The target is bis(5'-nucleosyl)-tetraphosphatase [asymmetrical].

Target sequence: MPEIREKSCGIVLVNRGENDDSEVKFLLLHYPQGHFDFAKGHIEAGETELETAARELQEETGISEIEFYEGFREKISYQFRYEGKMIYKDVYFFIAETHETNVVLSHEHQGSGWFAYEEARKKITFDQSRKVLEKAHEYLVK

Starting nanobody binder, numbered sequentially along its chain: EVQLVESGGGVVQPGGSLRLSCVASRISSSLEIMAWYRQTPGNQRDWLATILRSGKTYYADSVKGRFTVSRDNAKNTVYLQMNSLRPEDTALYYCRDPVTRYWGQGTLVTVSS

Folding the sequences together gives this model.
Amino acid sequence: MPEIREKSCGIVLVNRGENDDSEVKFLLLHYPQGHFDFAKGHIEAGETELETAARELQEETGISEIEFYEGFREKISYQFRYEGKMIYKDVYFFIAETHETNVVLSHEHQGSGWFAYEEARKKITFDQSRKVLEKAHEYLVK
Amino acid sequence: EVQLVESGGGVVQPGGSLRLSCVASRISSSLEIMAWYRQTPGNQRDWLATILRSGKTYYADSVKGRFTVSRDNAKNTVYLQMNSLRPEDTALYYCRDPVTRYWGQGTLVTVSS
């Protein structure tokens, strides 16, 4: 019996550096529970998915300057128990680029970092999020 | 497809004000996110402000308190109110749809004594 269903949106955020030779870097957050993942958060009433993704990124990292990549929208789904309830969660990820690399974390997170693809892939904790990174990387190198 | 047309640029004295407009094509989209940028010759475009369809706004530190972004969703129009203008605000001003990555053509603002 589902008790709670949640929809979240997040961003595979990249930084390409100043010149064409710069290696693409991916932003990962170190969550309070100890895992590494992308910035994401709950959709609010009346928001579109992209509005949610942009707002949550700003709230968690202070980053407001972003540009989305067209045609990337990847869903992950999982369930977990929290405070005696079963939570069923869908998260939709988009790719965006920023030139704003300084992160001002919300007090909830333990840290953050910009990682090249192979290091980001190793640091991501959950397989579903790693698969999203892999798909984002494939999209970006086309 | 979205086409963006900026207007309202011109020449003003330091301390003056201008209001820029950006009208989007009626062909498509809700314009979920819109942004303003500016560019001086030989430099990269600088992000200034972002506005969400909901009306929530964000500003670069360099313009916070002097510039205000707003929108009229019924007219597919975004505005940039620029107050307390300085010579260093002289630039081409662009609106940007960061979702579709379209740029407008730009409108020139010159602040000179």

All structures and binding changes here are computed predictions, not laboratory measurements.

## Design 1: positions 52 and 56

The binder's CDR2 loop takes phenylalanine in place of Leu52 and arginine in place of Lys56. Leu52 only grazes target Glu51 and Ala54, while Lys56 lies against the like-charged target Arg55. The binder with both swaps is expected to bind more avidly than the starting sequence.

Phe52 packs against target Glu51 and Ala54, and Arg56 forms salt bridges with target Glu47 and Glu51. Either the fuller packing or the charge pairing could explain the gain. This design becomes the parent sequence, on which further swaps are made.

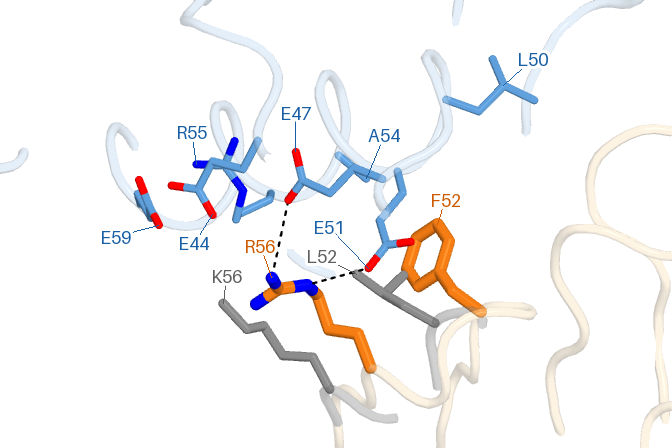
Phenylalanine in place of Leu52 and arginine in place of Lys56, with old side chains gray, new ones orange, and target residues, including Glu47, Glu51, Ala54 and Arg55, blue. Each close-up shows one of several predicted models, with close polar atoms joined by dashes; the discussion ignores those that don't recur across predictions.

## Design 2: positions 58 and 99

This design has serine in place of Tyr58, which rests on target Gln58 and Ser64, and tyrosine in place of Val99, a CDR3 residue that brushes target Leu50, Phe68 and Glu70. Its predicted engagement with the target fades sharply.

Ser58 keeps only a slight touch on target Ser64, while Tyr99 packs against valine's three neighbours and hydrogen-bonds to the target's Gly71 backbone. This design alone cannot apportion the loss, and neither swap is kept.

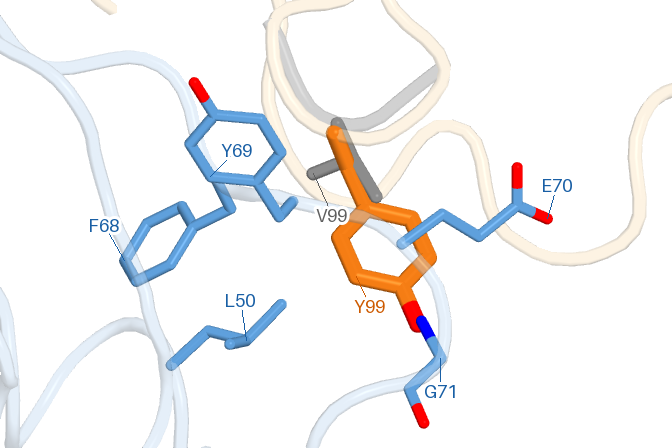
Tyrosine in place of Val99, near target Leu50, Phe68, Glu70 and Gly71.

## Design 3: position 54

Asparagine goes in place of Ser54, a CDR2 residue that hydrogen-bonds to target Glu51. Judged against the parent sequence, this variant's modelled hold is looser.

Asn54 packs against the same glutamate and makes a backbone hydrogen bond with it, but binder Arg56 loses its salt bridge there. The amide may disturb the polar network around target Glu51. Serine stays.

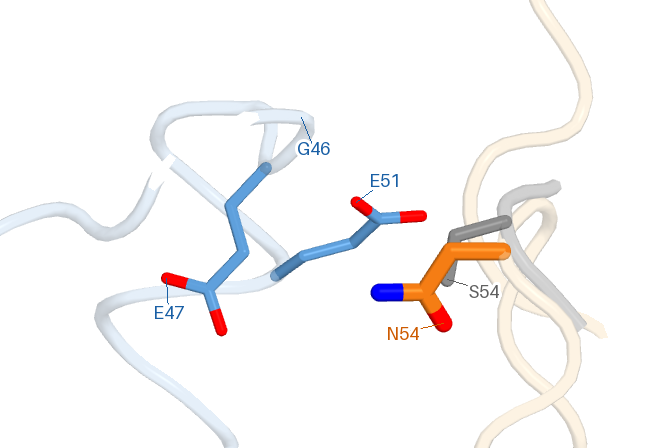
Asparagine in place of Ser54, beside target Gly46, Glu47 and Glu51.

## Design 4: position 33

The swap is alanine in place of Ile33, a CDR1 residue lying against target Leu50 and Phe68. The binder with alanine is predicted to bind more avidly than the parent sequence.

Ala33 makes no lasting target contact, but binder Thr100 and Arg101 gain packing against target Glu70 and Glu67, respectively. Removing bulk may let CDR3 settle closer. Ala33 joins the parent sequence.

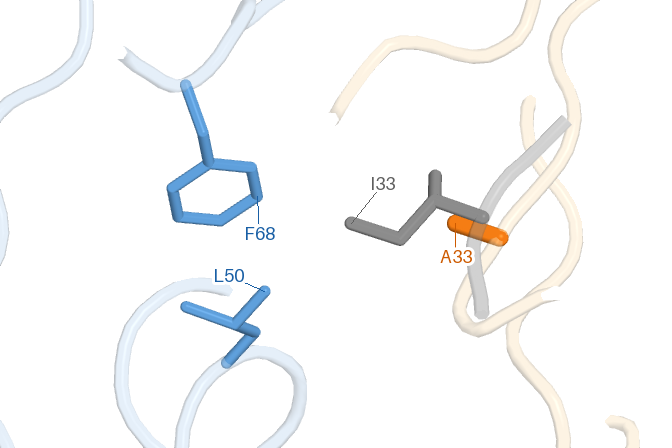
Alanine in place of Ile33, with target Leu50 and Phe68.

## Design 5: position 54

Isoleucine in place of Ser54 removes the hydroxyl that bonds to target Glu51. The variant's computed engagement remains about steady.

Ile54 lies against target Gly46, Glu47 and Glu51, so added packing may offset the missing hydrogen bond. Size alone therefore seems not to explain the asparagine result. The parent sequence keeps serine.

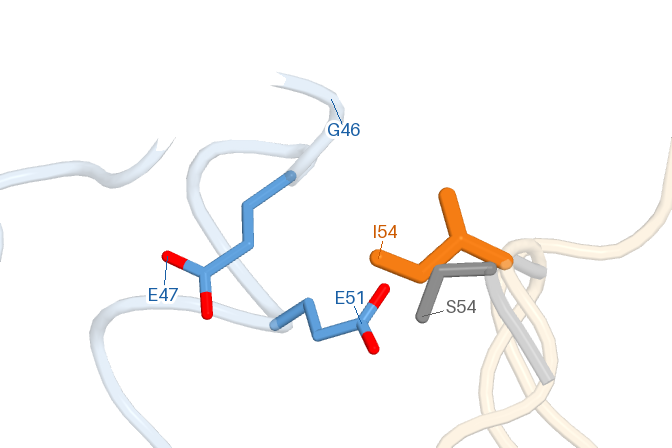
Isoleucine in place of Ser54, beside target Gly46, Glu47 and Glu51.

## Design 6: position 52

Leucine returns in place of Phe52, whose ring covers target Glu51 and Ala54. Compared with the parent sequence, the predicted hold is far looser.

No reliable bound arrangement emerges, so new contacts cannot be read. The starting binder also has leucine here, but alongside Ile33, and the ring may matter more once that side chain is trimmed. Phe52 stays.

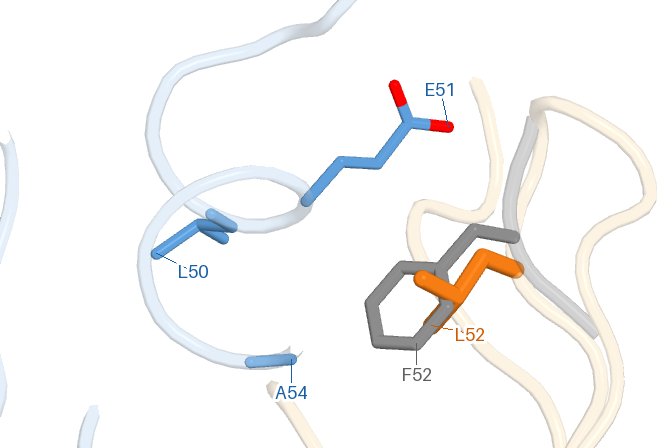
Leucine in place of Phe52, near target Leu50, Glu51 and Ala54.

## Design 7: position 30

CDR1 takes asparagine in place of Ser30, which has no persistent contact with the target. This binder is expected to bind about as avidly as the parent sequence.

Asn30 finds no steady partner either, which probably explains why exchanging these polar side chains matters little. The swap is not carried forward.

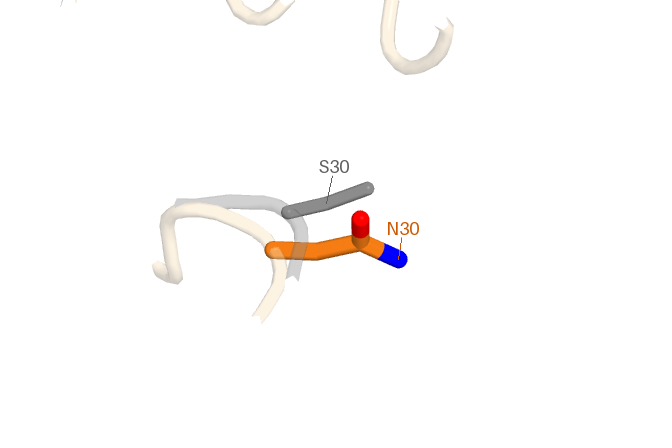
Asparagine in place of Ser30, with no target residue near enough to draw.

## Design 8: position 32

Arginine goes in place of Glu32, a CDR1 residue that hydrogen-bonds to target Thr48 and packs against it and Leu50. Engagement with the target is predicted to fade greatly.

The binder cannot be placed with confidence. Arginine is longer, oppositely charged and a hydrogen-bond donor, so it plausibly cannot take over glutamate's role as an acceptor. Glu32 is retained.

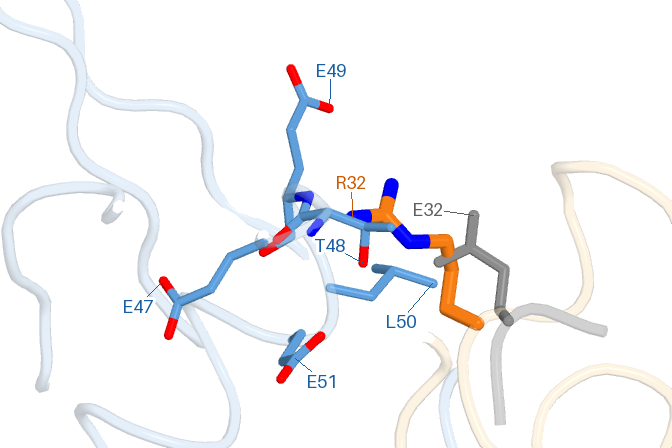
Arginine in place of Glu32, laid onto the parent sequence's pose near target Thr48 and Leu50.

## Design 9: positions 98 and 99

CDR3 receives glutamine in place of Pro98 and isoleucine in place of Val99. Pro98 sits against target Glu67 and bonds backbone to backbone with target Phe68, while Val99 contacts target Leu50. Against the parent sequence, the modelled hold is neither clearly firmer nor looser.

Gln98 keeps proline's contacts and adds a hydrogen bond to the target's Ile66 backbone, and Ile99 extends to target Phe68 and Glu70. However, binder Tyr37 loses its bond to target Glu67, and binder Thr100 leaves target Glu70. Gains and losses may cancel, and neither swap is adopted.

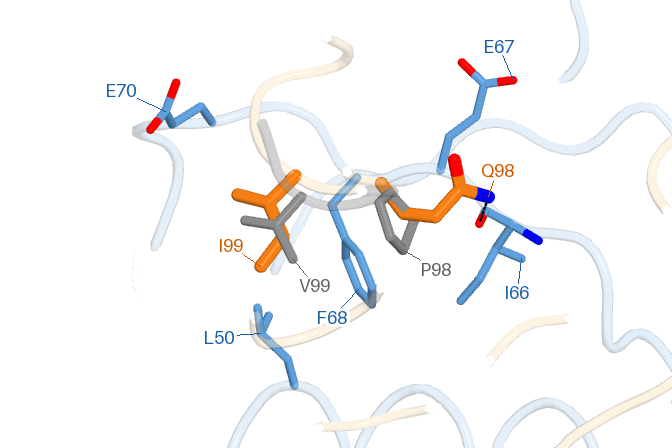
Glutamine in place of Pro98 and isoleucine in place of Val99, with target Leu50, Ile66, Glu67, Phe68 and Glu70.

## Design 10: position 101

The swap is tyrosine in place of Arg101 in CDR3. On the target, this arginine forms salt bridges with Glu67 and Glu97, packs against Glu67 and Tyr69, and hydrogen-bonds to the backbone of Glu67 and Phe68. The binder with tyrosine is expected to bind far less avidly than the parent sequence.

Tyr101 sustains no target contact. A neutral ring apparently cannot replace a positive group that donates several hydrogen bonds within an acidic patch. Arg101 stays.

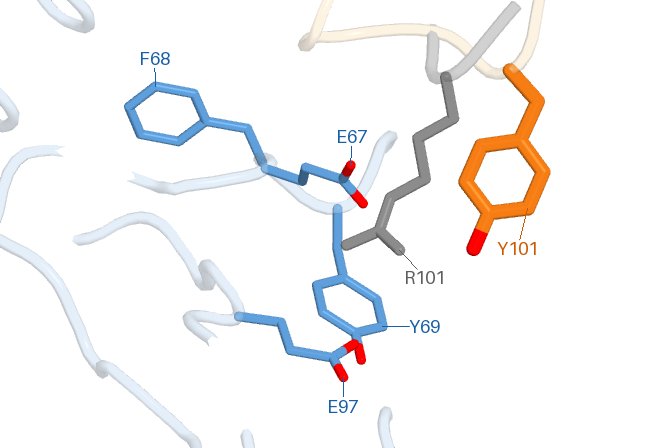
Tyrosine in place of Arg101, near target Glu67, Phe68, Tyr69 and Glu97.

## Design 11: position 32

Serine stands in place of Glu32, the residue that bonds to target Thr48 and leans on target Leu50. The variant's computed engagement falls steeply.

The prediction settles on no trustworthy pose. Serine can hydrogen-bond but is probably too short to do so here. Taken with the arginine result, this suggests a need for glutamate's reach, its negative charge or both. The swap is dropped.

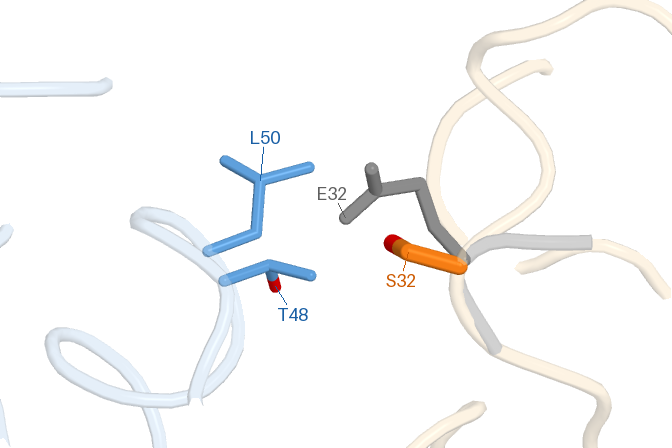
Serine in place of Glu32, laid onto the parent sequence's pose beside target Thr48 and Leu50.

## Design 12: position 99

Tyrosine in place of Val99, which rests on target Leu50, now comes on its own. Judged against the parent sequence, the predicted hold is much looser.

The bound position is uncertain, but the ring may be too bulky for this site. Tyrosine could thus account for the loss in Design 2, leaving the effect of binder Ser58 unresolved. Valine remains.

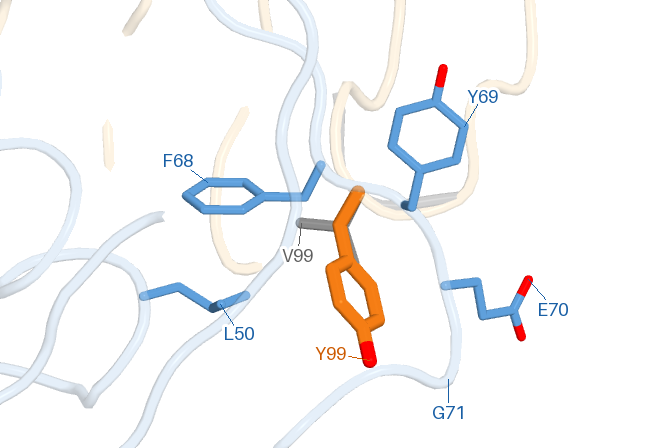
Tyrosine in place of Val99, with target Leu50, Phe68, Tyr69 and Glu70.

## Design 13: position 98

This design has isoleucine in place of Pro98, which contacts target Glu67 and pairs with the backbone of target Phe68. The binder is predicted to bind more avidly than the parent sequence.

Ile98 makes the same contacts, so they do not explain the gain. Elsewhere, binder Phe52 gains packing against target Phe68 and binder Arg56 against target Glu51, while some contacts with target Glu67 and Glu70 lapse. Releasing proline's backbone constraint may let the binder reseat. Ile98 enters the parent sequence.

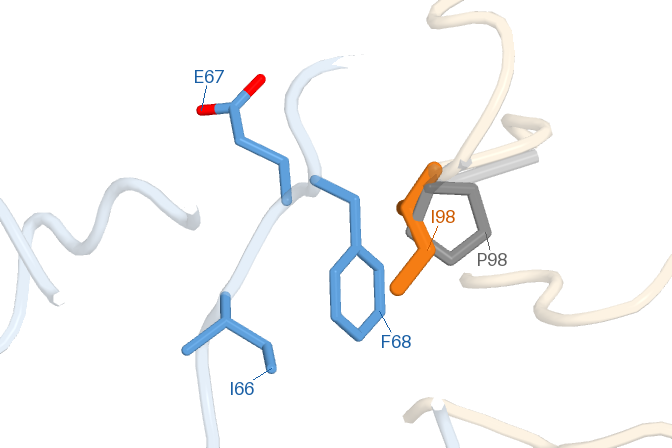
Isoleucine in place of Pro98, beside target Ile66, Glu67 and Phe68.

## Design 14: position 99

Serine goes in place of Val99, the nonpolar partner of target Leu50. The variant's engagement is expected to fade.

Ser99 only skims target Leu50, Phe68 and Glu70, and binder Phe52 and Arg101 both lose contact with target Phe68. A small polar side chain probably leaves this hydrophobic patch poorly covered. Valine is kept.

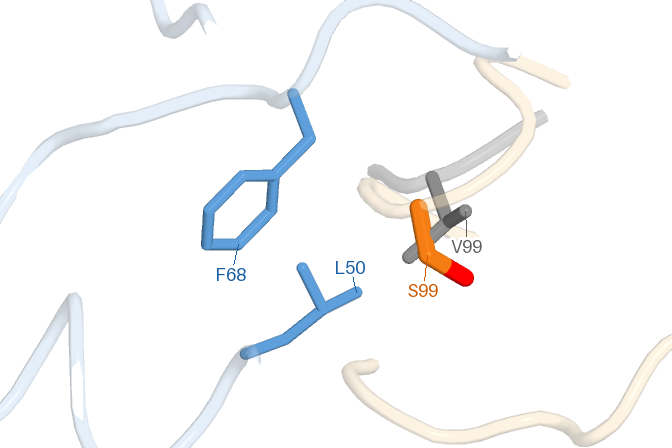
Serine in place of Val99, near target Leu50 and Phe68.

## Design 15: position 98

The swap is leucine in place of Ile98, which lies against target Glu67 and shares a backbone hydrogen bond with target Phe68. Relative to the parent sequence, the computed hold is about the same.

Leu98 preserves both interactions, although binder Val99 slips off target Leu50. The two isomers appear to serve similarly, and isoleucine stays.

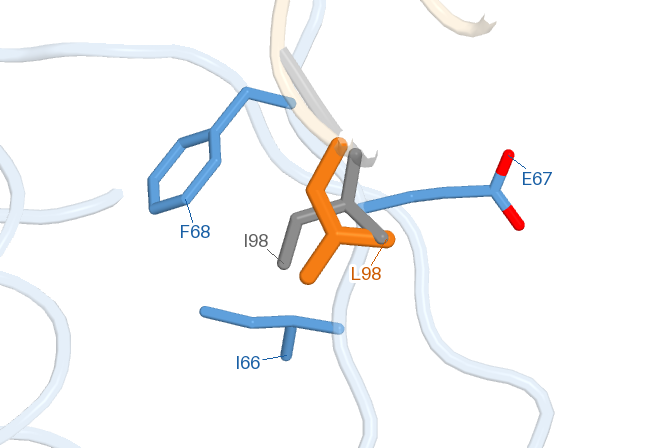
Leucine in place of Ile98, with target Ile66, Glu67 and Phe68.

## Design 16: position 56

Lysine returns in place of Arg56, which forms salt bridges with target Glu47 and Glu51 while pressing against target Arg55. The binder with lysine is expected to bind about as avidly as the parent sequence.

Lys56 just grazes target Glu51. The salt bridges seem to add little overall, perhaps because repulsion from target Arg55 offsets them. This points to binder Phe52 as the likelier source of the gain in Design 1. Arg56 is retained.

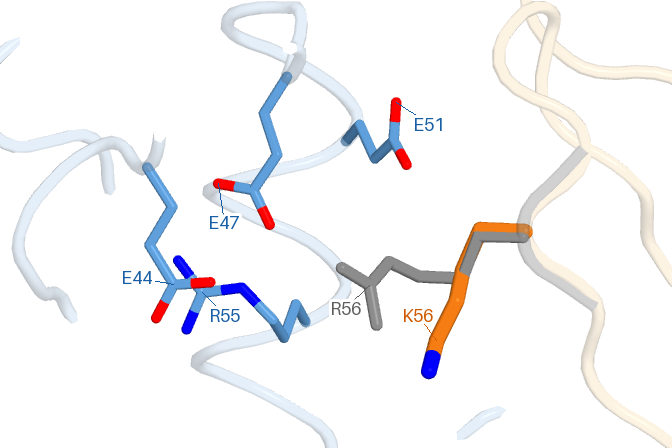
Lysine in place of Arg56, near target Glu44, Glu47, Glu51 and Arg55.

## Design 17: position 52

Valine goes in place of Phe52, which now spans target Glu51, Ala54 and Phe68. The variant's modelled engagement weakens greatly.

No dependable complex is predicted. Like leucine, valine probably lacks the reach and broad surface of the aromatic ring. The swap is not kept.

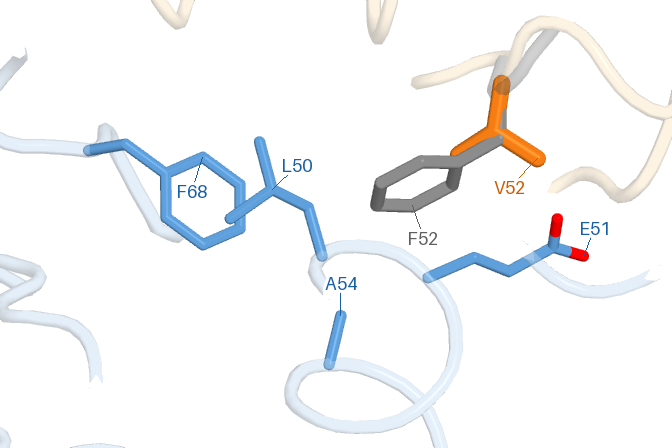
Valine in place of Phe52, laid onto the parent sequence's pose with target Leu50, Glu51, Ala54 and Phe68.

## The final binder

Design 13 is the best overall and is predicted to bind far more strongly than the starting nanobody. It carries alanine in place of Ile33, phenylalanine in place of Leu52, arginine in place of Lys56 and isoleucine in place of Pro98.

Final sequence: EVQLVESGGGVVQPGGSLRLSCVASRISSSLEAMAWYRQTPGNQRDWLATIFRSGRTYYADSVKGRFTVSRDNAKNTVYLQMNSLRPEDTALYYCRDIVTRYWGQGTLVTVSS

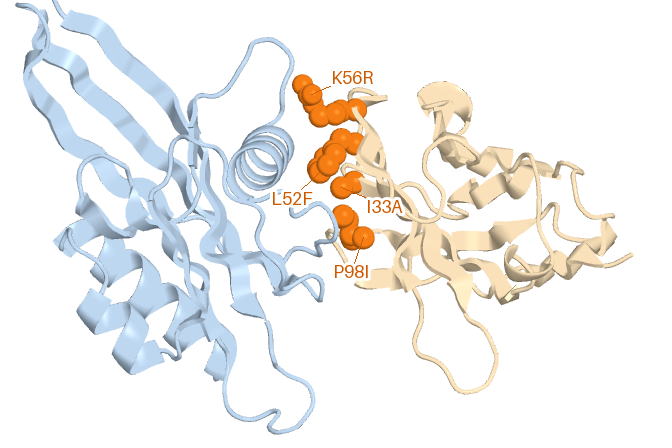
The whole final complex, with the target pale blue, the binder pale orange and side chains that differ from the start as orange spheres.

## What this target wants

The predictions favor a binder that covers the target's nonpolar Leu50, Ala54 and Phe68 and complements the polar groups around them. Three binder residues stand out: an aromatic Phe52 on that nonpolar surface, a glutamate at 32 reaching target Thr48, and a positive Arg101 pairing with target Glu67 and Glu97.

In the binder's CDR3, they favor isoleucine or leucine at 98, with its backbone bonded to target Phe68, and a medium-sized nonpolar residue such as valine at 99. Alanine is preferred to isoleucine at binder position 33, despite making less contact. Binder positions 30 and 56 tolerate the conservative swaps tried, and 54 accepts serine or isoleucine. Binder Trp47, Tyr58 and Arg96 also meet the target, but none is tested alone.

In the binder, the predictions argue against smaller aliphatic residues at 52, arginine or serine at 32, tyrosine at 101, tyrosine or serine at 99, and asparagine at 54.